Researcher: Our target is leucine rich repeat containing 40, from Bilateria, possibly just one domain of it. The site spans short helices, a strand and loops, and our binder is a nanobody, numbered sequentially along its chain.

Target: MKNLGKLRSIVLNCNRFRSFPEVLYHMVSLETIMLGNNQVDGLDPSGLMRLRSLSTLDLSNNDVLKVPPELGLCTSLRCLSLEGNPFRAPRAAIVAKGTDAVMEYLRSRIPA

Starting nanobody: EVQLVESGGGLVQAGGSLRLSCVASGITLGLNLMAWYRQPPGNERDWVATILGDMTYYADSVKGRFTVSRDNAKNTLYLQMNSLEPEDTATYYCWDVNDDIWGQGTLVTVSS

Predicted starting complex, target first:
């Protein structure tokens, strides 16, 4: 029997969130967060690292101005969608190579 | 029109209990991600508790004293507050995260 009451995914696509909903940082068992087509302008890597089971994060088509290098430390992430955001780094060519390339790039940018 | 209305706030002495209600209209709460936040006088809004399906999460400051629950037949979210302390004094808000709708708040005052 499928566990329909055990929700590890939240779908918040096509809303008007201007920031990452901070409540999500408290939900440590989440595996999937869909926030495509919102107005989210930034991320808190320390908050995201509390989500140790988070494997999928969709932030496509948002207003993210800077992708913090520390996001590369969220090692549970397997699918990170960042297309359609105004940030200048990582460049679109890196984003197009997929999640592993993005995460490797971000880790290389963490100050020593 | 979607609306959340909190009630059940008031003046209570330290050690007392209150139950807050958040009644939704225009939507069915169902399995929506719902949260309680509070804003102490002169301070920012702080996270209190979250419910998603049958999963619940609590801020450390309220864990063991507060219980969030939902009665879908009444389309109502509850916050049972026990062992109240003066630092629990705040305006309490419910938030339907899926629909990004906040209630107007209910004031809880805990006197020593």
């Amino acid at each position: 029997m499928k566990n329909l009451g055990k929700l590890r995914s939240i779908v918040l696509n096509c809303n008007r969130f201007r920031s990452f909903p901070e409540v999500l940082y408290h939900m440590v068992s989440l595996e999937t967060i869909m926030l495509g087509n919102n107005q989210v302008d930034g991320l808190d890597p320390s908050g995201l690292m509390r989500l140790r089971s988070l494997s999928t994060l969709d932030l496509s088509n948002n207003d993210v101005l800077k992708v913090p290098p520390e996001l590369g430390l969220c090692t549970s992430l397997r699918c990170l969608s960042l297309e359609g955001n105004p940030f200048r780094a990582p460049r679109a060519a890196i984003v197009a190579k997929g999640t592993d390339a993005v995460m490797e790039y971000l880790r290389s940018r963490i100050p020593a | 029109e979607v609306q959340l209305v909190e009630s059940g706030g008031g003046l209570v002495q330290a050690g007392g209990s209150l139950r807050l209600s958040c009644v939704a209209s225009g939507i069915t709460l169902g399995l929506n991600l719902m949260a309680w936040y509070r804003q102490p006088p002169g301070n920012e809004r702080d996270w209190v508790a979250t419910i998603l399906g049958d999963m619940t999460y609590y801020a450390d400051s309220v864990k063991g004293r507060f219980t969030v629950s939902r009665d879908n037949a009444k389309n109502t979210l509850y916050l049972q507050m026990n062992s109240l302390e003066p630092e629990d004094t705040a305006t309490y808000y419910c938030w339907d995260v899926n629909d990004d709708i906040w209630g107007q708040g209910t004031l809880v005052t805990v006197s020593s």

Modeller: All structures and outcomes here are computed predictions, not assay results. The target offers hydrophobic Leu7, Ile10, Leu12, Phe17, Val23 and Met27, alongside charged Lys6, Arg16 and Glu22. The nanobody meets them with its three CDR loops and framework residues Tyr37 and Trp47.

Researcher: Take Leu52His with Asp100Asn. In CDR2, Leu52 lies against target Leu7 and Met27; in CDR3, Asp100 touches target Phe17. How well does this mutant bind?

Modeller: Probably better than before, so it becomes the current lead. His52 keeps that packing, adds target Ile10, and hydrogen-bonds to the backbone of Leu7 and Ser9, which leucine's side chain cannot do. Asn100 still touches Phe17. Either substitution could be responsible.

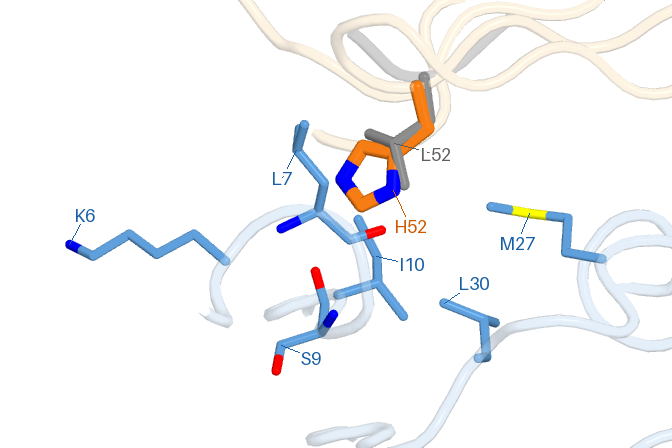
Leu52His near target Leu7, Ser9, Ile10 and Met27, with the old side chain gray, the new one orange and target residues blue. The close-ups each come from a single predicted structure, whose polar contacts are dashed; the description keeps to bonds found in a majority of the models.

Researcher: CDR1's Leu33 rests on target Ile10 and Met27. Is binding preserved, improved or reduced following Leu33Tyr?

Modeller: Greatly reduced, by prediction, with no reliable pose emerging. The ring may be too bulky for this spot.

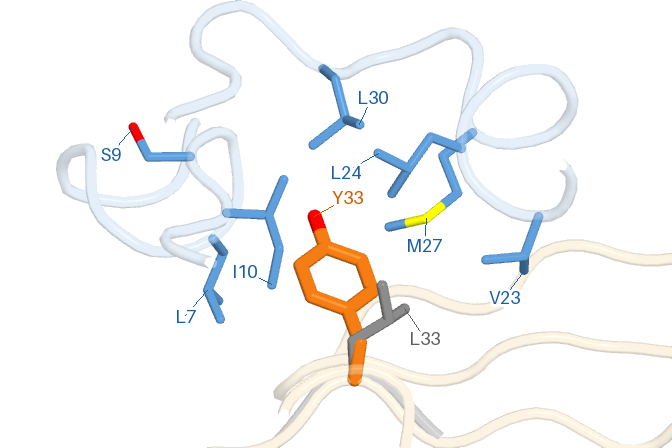
Leu33Tyr laid onto the earlier pose, near target Ile10, Val23 and Met27.

Researcher: CDR2's Gly53 only grazes target Leu7. Does Gly53Tyr gain or lose affinity?

Modeller: It gains predicted affinity and is carried forward. Tyr53 lies against target Lys6 and Leu7, plausibly covering surface that glycine leaves open, and binder Trp95 picks up target Pro21.

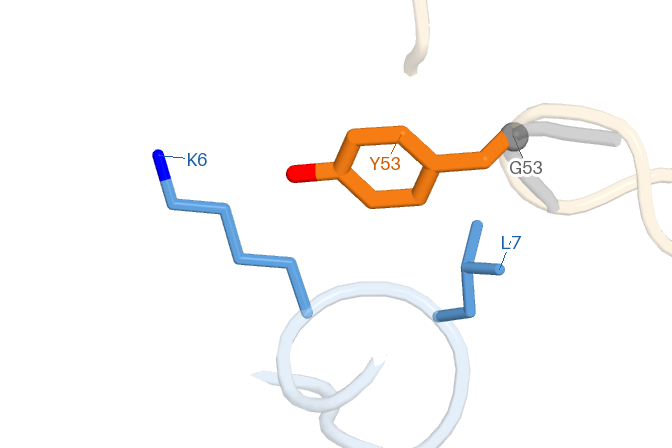
Gly53Tyr beside target Lys6 and Leu7.

Researcher: Consider His52Leu, Tyr53Gly and Tyr57Asp together. The first two undo those CDR2 substitutions, and Tyr57 sits on target Met27. How well does this bind?

Modeller: Probably less well than the current lead. The pose shifts: Leu52 meets target Leu4 and Ile10, Asp57 meets Leu4 and Gly5, and Gly53 has no lasting contact. Losing the histidine's hydrogen bonds and both tyrosine rings may loosen CDR2's hold.

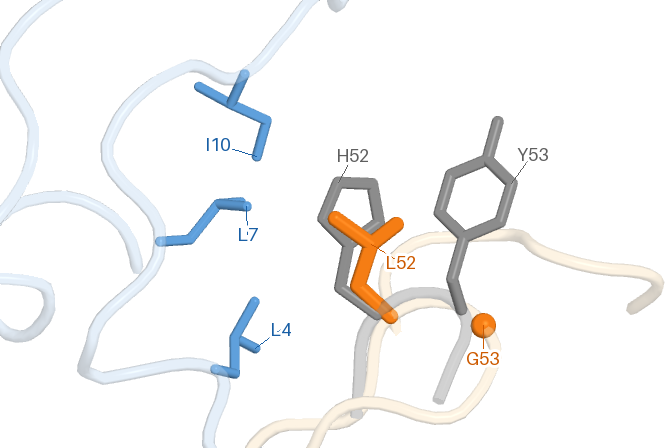
His52Leu and Tyr53Gly, with the old binder laid onto the new pose, near target Leu4, Leu7 and Ile10.

Researcher: Met55 touches target Leu7, while CDR3's Asn98 skims target Ile10, Val11, Leu12 and Asn15. What happens to binding with Met55Glu and Asn98Gln?

Modeller: It is predicted to fall. Glu55 hydrogen-bonds to target Ser29 and Gln98 to the Val11 backbone, but binder His52 loses its bond to Ser9 and Val97 leaves Leu12. The new bonds apparently don't repay the losses.

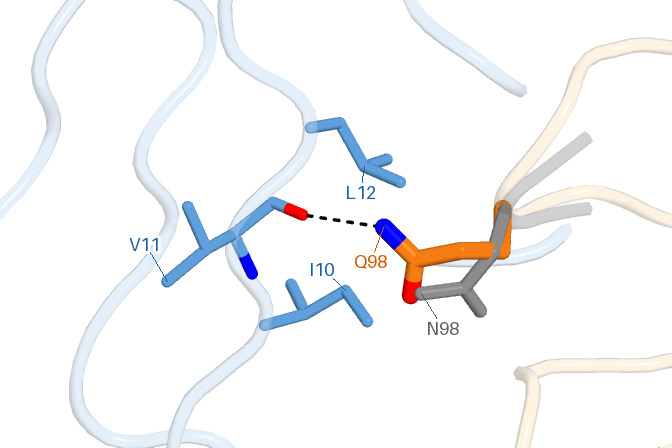
Asn98Gln near target Ile10, Val11 and Leu12.

Researcher: Do Tyr53Phe, Tyr57Asp and Asn98Tyr together gain or lose affinity? The tyrosines being replaced cover target Lys6, Leu7 and Met27; Asn98 makes only glancing contacts.

Modeller: They lose a great deal of predicted affinity. The binder shifts, Phe53 has no steady partner, Asp57 meets target Leu4 and Tyr98 meets Leu12. His52 loses its backbone bonds and Met27, so the displacement may be the cost, though no single substitution can be blamed.

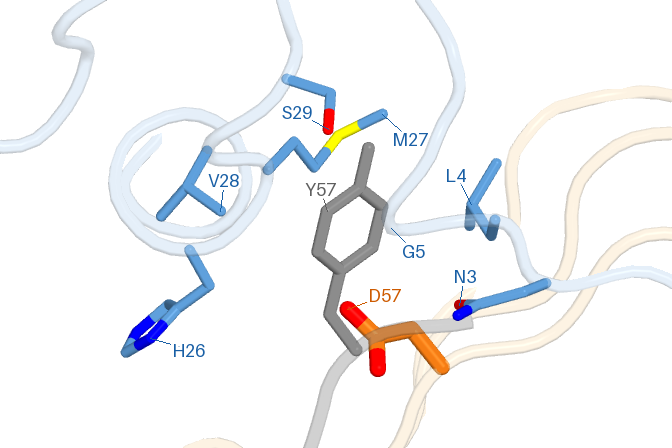
Tyr57Asp with target Leu4, His26 and Met27.

Researcher: CDR2's Thr50 contacts target Val23 and Met27, Tyr53 contacts Lys6 and Leu7, and Asn100 contacts Phe17. How is binding after Thr50Arg, Tyr53Arg and Asn100Asp?

Modeller: Probably far weaker, and no pose is dependable. Arg50 would bring charge onto a hydrophobic patch and Arg53 would approach positive Lys6, but both explanations are inferences.

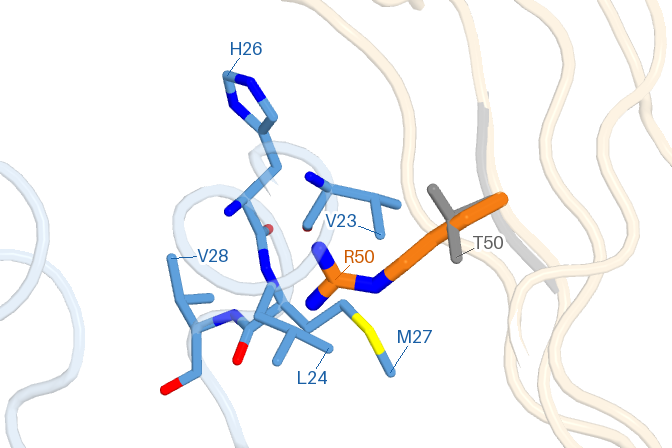
Thr50Arg laid onto the earlier pose, near target Val23, His26 and Met27.

Researcher: Is binding preserved, improved or reduced by Thr50Tyr, Met55Glu and Tyr57Asp? The old residues touch target Val23 and Met27, Leu7, and Met27 respectively.

Modeller: Improved, in the prediction, making this the current lead. Tyr50 lies on Val23 and Met27, while Glu55 just brushes target Leu7 and Ser29, and Asp57 brushes His26. His52 loses its Ser9 bond. The larger ring may cover the patch better than threonine, but its contribution isn't isolated.

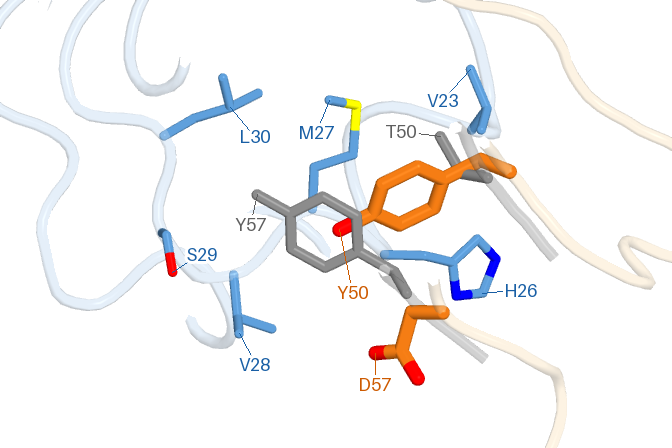
Thr50Tyr and Tyr57Asp near target Val23, His26, Met27 and Ser29.

Researcher: Leu33 still sits on target Ile10 and Met27. Does Leu33Ile gain or lose affinity?

Modeller: It loses predicted affinity. Ile33 keeps both partners, and binder Asn98 gains target Leu12, so the contacts don't explain it. Branching nearer the backbone may fit less well.

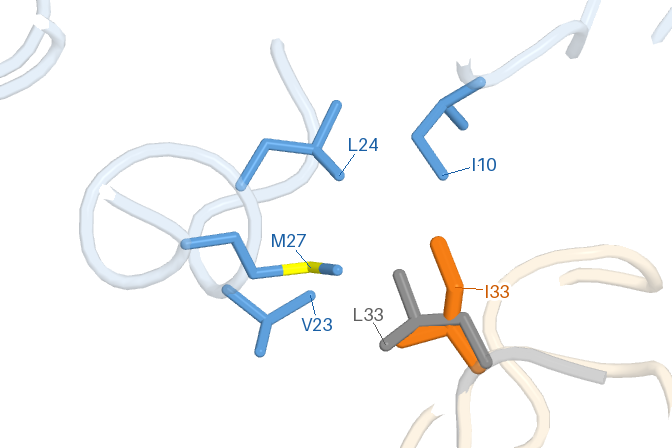
Leu33Ile beside target Ile10 and Met27.

Researcher: How well does the current lead bind after Tyr53Gly alone, removing the ring from target Lys6 and Leu7?

Modeller: Probably about as well as before, and the lead keeps Tyr53. Gly53 only grazes Leu7, while binder Asn98's backbone gains a hydrogen bond to target Asn15. That may compensate, or the ring may matter less in the remodelled CDR2.

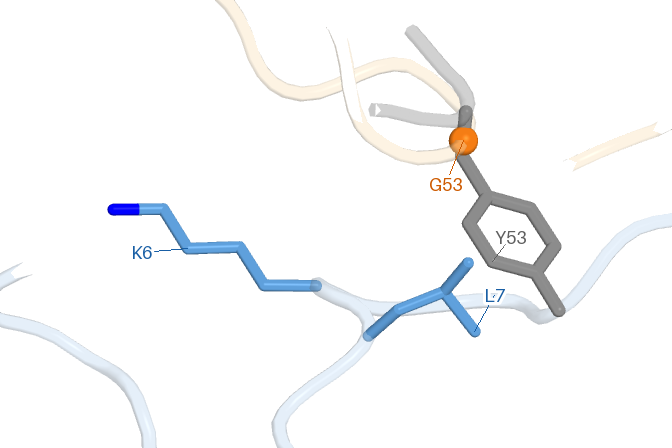
Tyr53Gly beside target Lys6 and Leu7.

Researcher: CDR3's Trp95 spans target Phe17, Pro21 and Val23. What does Trp95Tyr do to binding?

Modeller: Predicted binding drops sharply. Tyr95 scarcely reaches Phe17. Binder Tyr37 loses its Glu22 hydrogen bond and Val23 packing, and His52 leaves Met27, despite new contacts from Trp47 and Glu55. Tryptophan's broad double ring probably supports the surrounding interface.

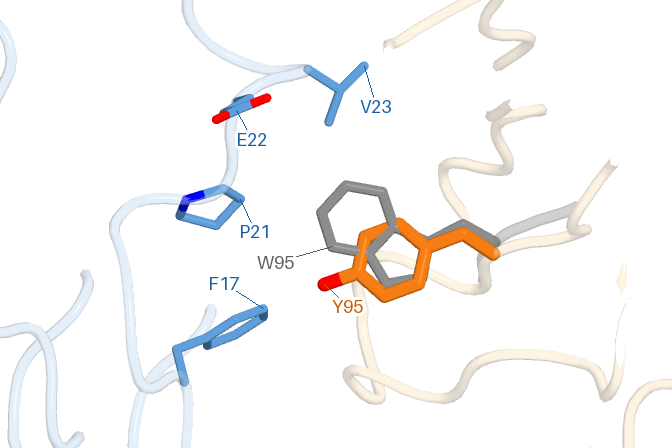
Trp95Tyr near target Phe17, Pro21, Glu22 and Val23.

Researcher: Is affinity gained or lost with Tyr50Phe and Asn100Ser? Tyr50 covers target Val23 and Met27, and Asn100 touches Phe17.

Modeller: Much predicted affinity is lost. Both replacements keep those partners, yet binder Tyr37 loses target Glu22, His52 loses Met27 and Tyr53 loses Lys6. The hydroxyl at 50 or the amide at 100 may help seat the binder; this pair can't distinguish them.

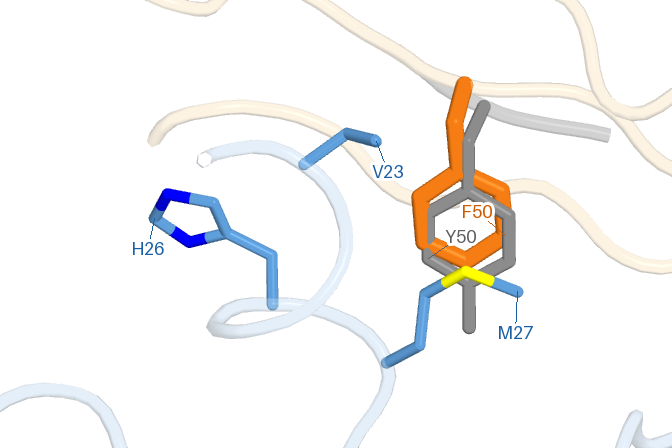
Tyr50Phe near target Val23, His26 and Met27.

Researcher: And how well does it bind after Tyr50Pro, replacing that same ring on target Val23 and Met27?

Modeller: Probably much less well. Pro50 touches both, plus Leu7, but the pose moves. Binder Tyr37 loses its bond to the Val23 backbone, Leu33 leaves Met27 and His52 leaves Leu7. Proline's small, rigid ring may distort the start of CDR2.

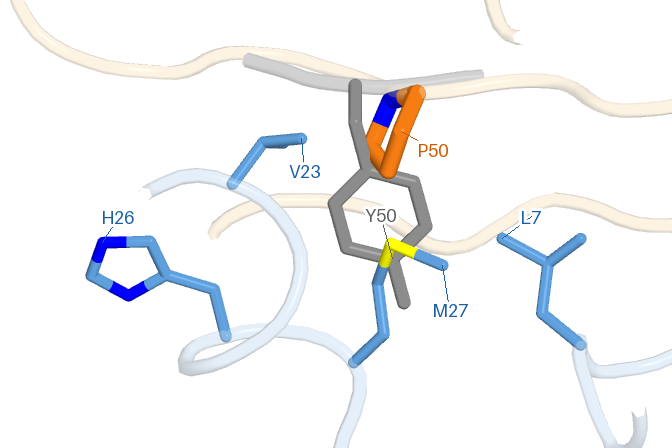
Tyr50Pro near target Leu7, Val23 and Met27.

Researcher: His52 now touches target Leu7 and Met27, while CDR3's Asp99 has no regular partner. Is binding preserved, improved or reduced following His52Leu and Asp99Asn?

Modeller: Reduced, according to the prediction. Leu52 retains only Met27, binder Tyr53 loses target Lys6, and Asn99 remains unengaged. Position 52 seems the likelier cause.

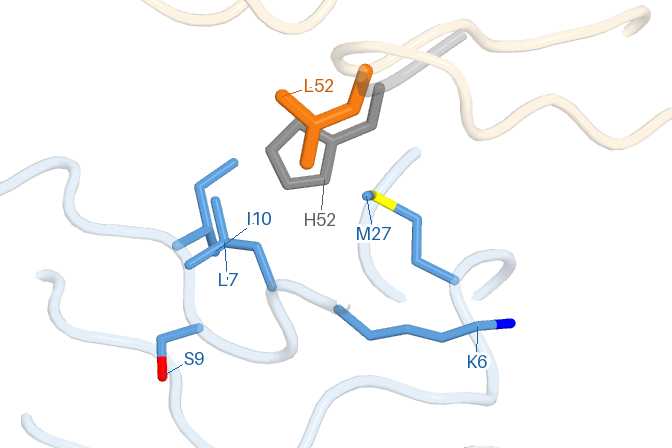
His52Leu near target Lys6, Leu7 and Met27.

Researcher: Does Asn100Arg, at the contact with target Phe17, gain or lose affinity?

Modeller: It is expected to lose heavily. Arg100 touches Phe17 but also presses against target Arg16, and binder Val97 loses Val23. Repulsion between the positive charges is the likely reason.

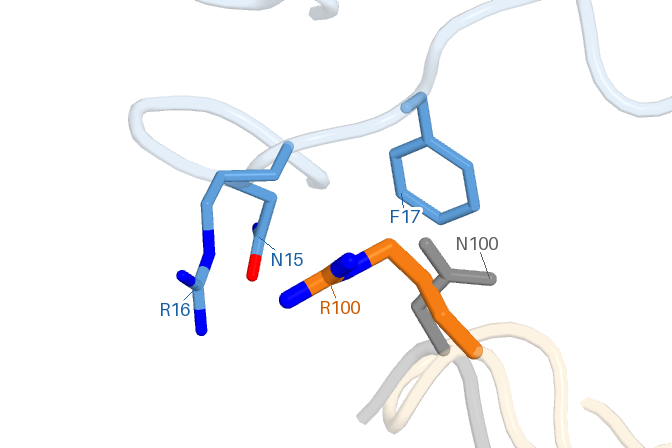
Asn100Arg beside target Arg16 and Phe17.

Researcher: Binder Leu29, in CDR1, makes no stable contact, and His52 lies on target Leu7 and Met27. How is binding after Leu29Ile with His52Leu?

Modeller: Probably weaker. Ile29 stays unengaged, Leu52 only skims Leu7 and Met27, and binder Tyr53 again loses target Lys6. That recurring loss suggests histidine helps position its neighbour, though His52Leu never appears alone.

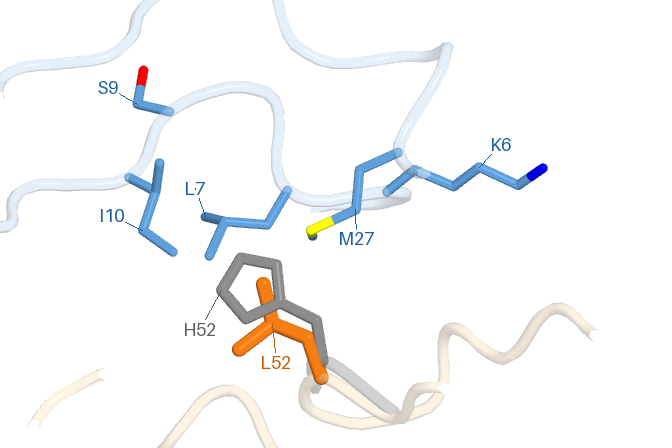
His52Leu with target Lys6, Leu7, Ile10 and Met27.

Researcher: Which design is best overall?

Modeller: The one carrying Thr50Tyr, Leu52His, Gly53Tyr, Met55Glu, Tyr57Asp and Asp100Asn. It is predicted to bind far better than the start, with a confidently modelled interface.

Final nanobody: EVQLVESGGGLVQAGGSLRLSCVASGITLGLNLMAWYRQPPGNERDWVAYIHYDETDYADSVKGRFTVSRDNAKNTLYLQMNSLEPEDTATYYCWDVNDNIWGQGTLVTVSS

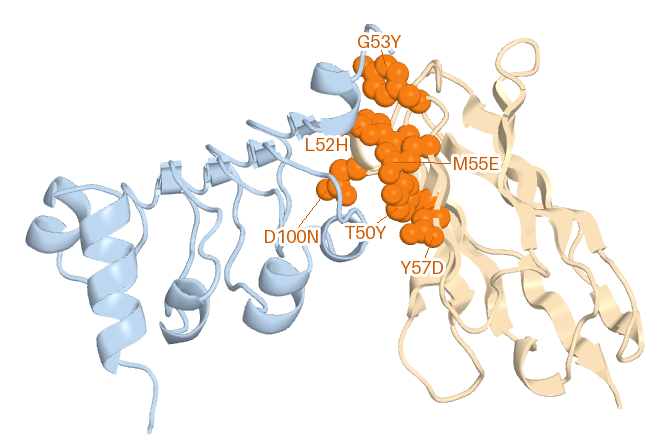
The final complex, with the target pale blue, the binder pale orange and side chains that differ from the start as orange spheres.

Researcher: What does this target want from a binder?

Modeller: The predictions favor close, uncharged packing around target Val23 and Met27. On the binder, that means leucine at 33 against Ile10 and Met27, tyrosine at 50 over Val23 and Met27, histidine at 52 against Leu7 and Met27, and tryptophan at 95 across Phe17, Pro21 and Val23. Binder Tyr37, hydrogen-bonded to Glu22 and the Val23 backbone, Trp47 on His26, and Val97 on Leu12 and Val23 also carry the interface, though no substitution probes them.

Neutral asparagine suits position 100 beside target Phe17. Tyr53 helps initially but seems dispensable later, and acidic residues at 55 and 57 are tolerated alongside Tyr50, without evidence that they help.

The predictions disfavor tyrosine or isoleucine at 33, proline at 50, shrinking Trp95 to tyrosine, and positive charge at 100 near target Arg16. Arginine at 50 or 53, phenylalanine at 50, serine at 100 and a return to leucine at 52 are also suspect, though each appears only in combination.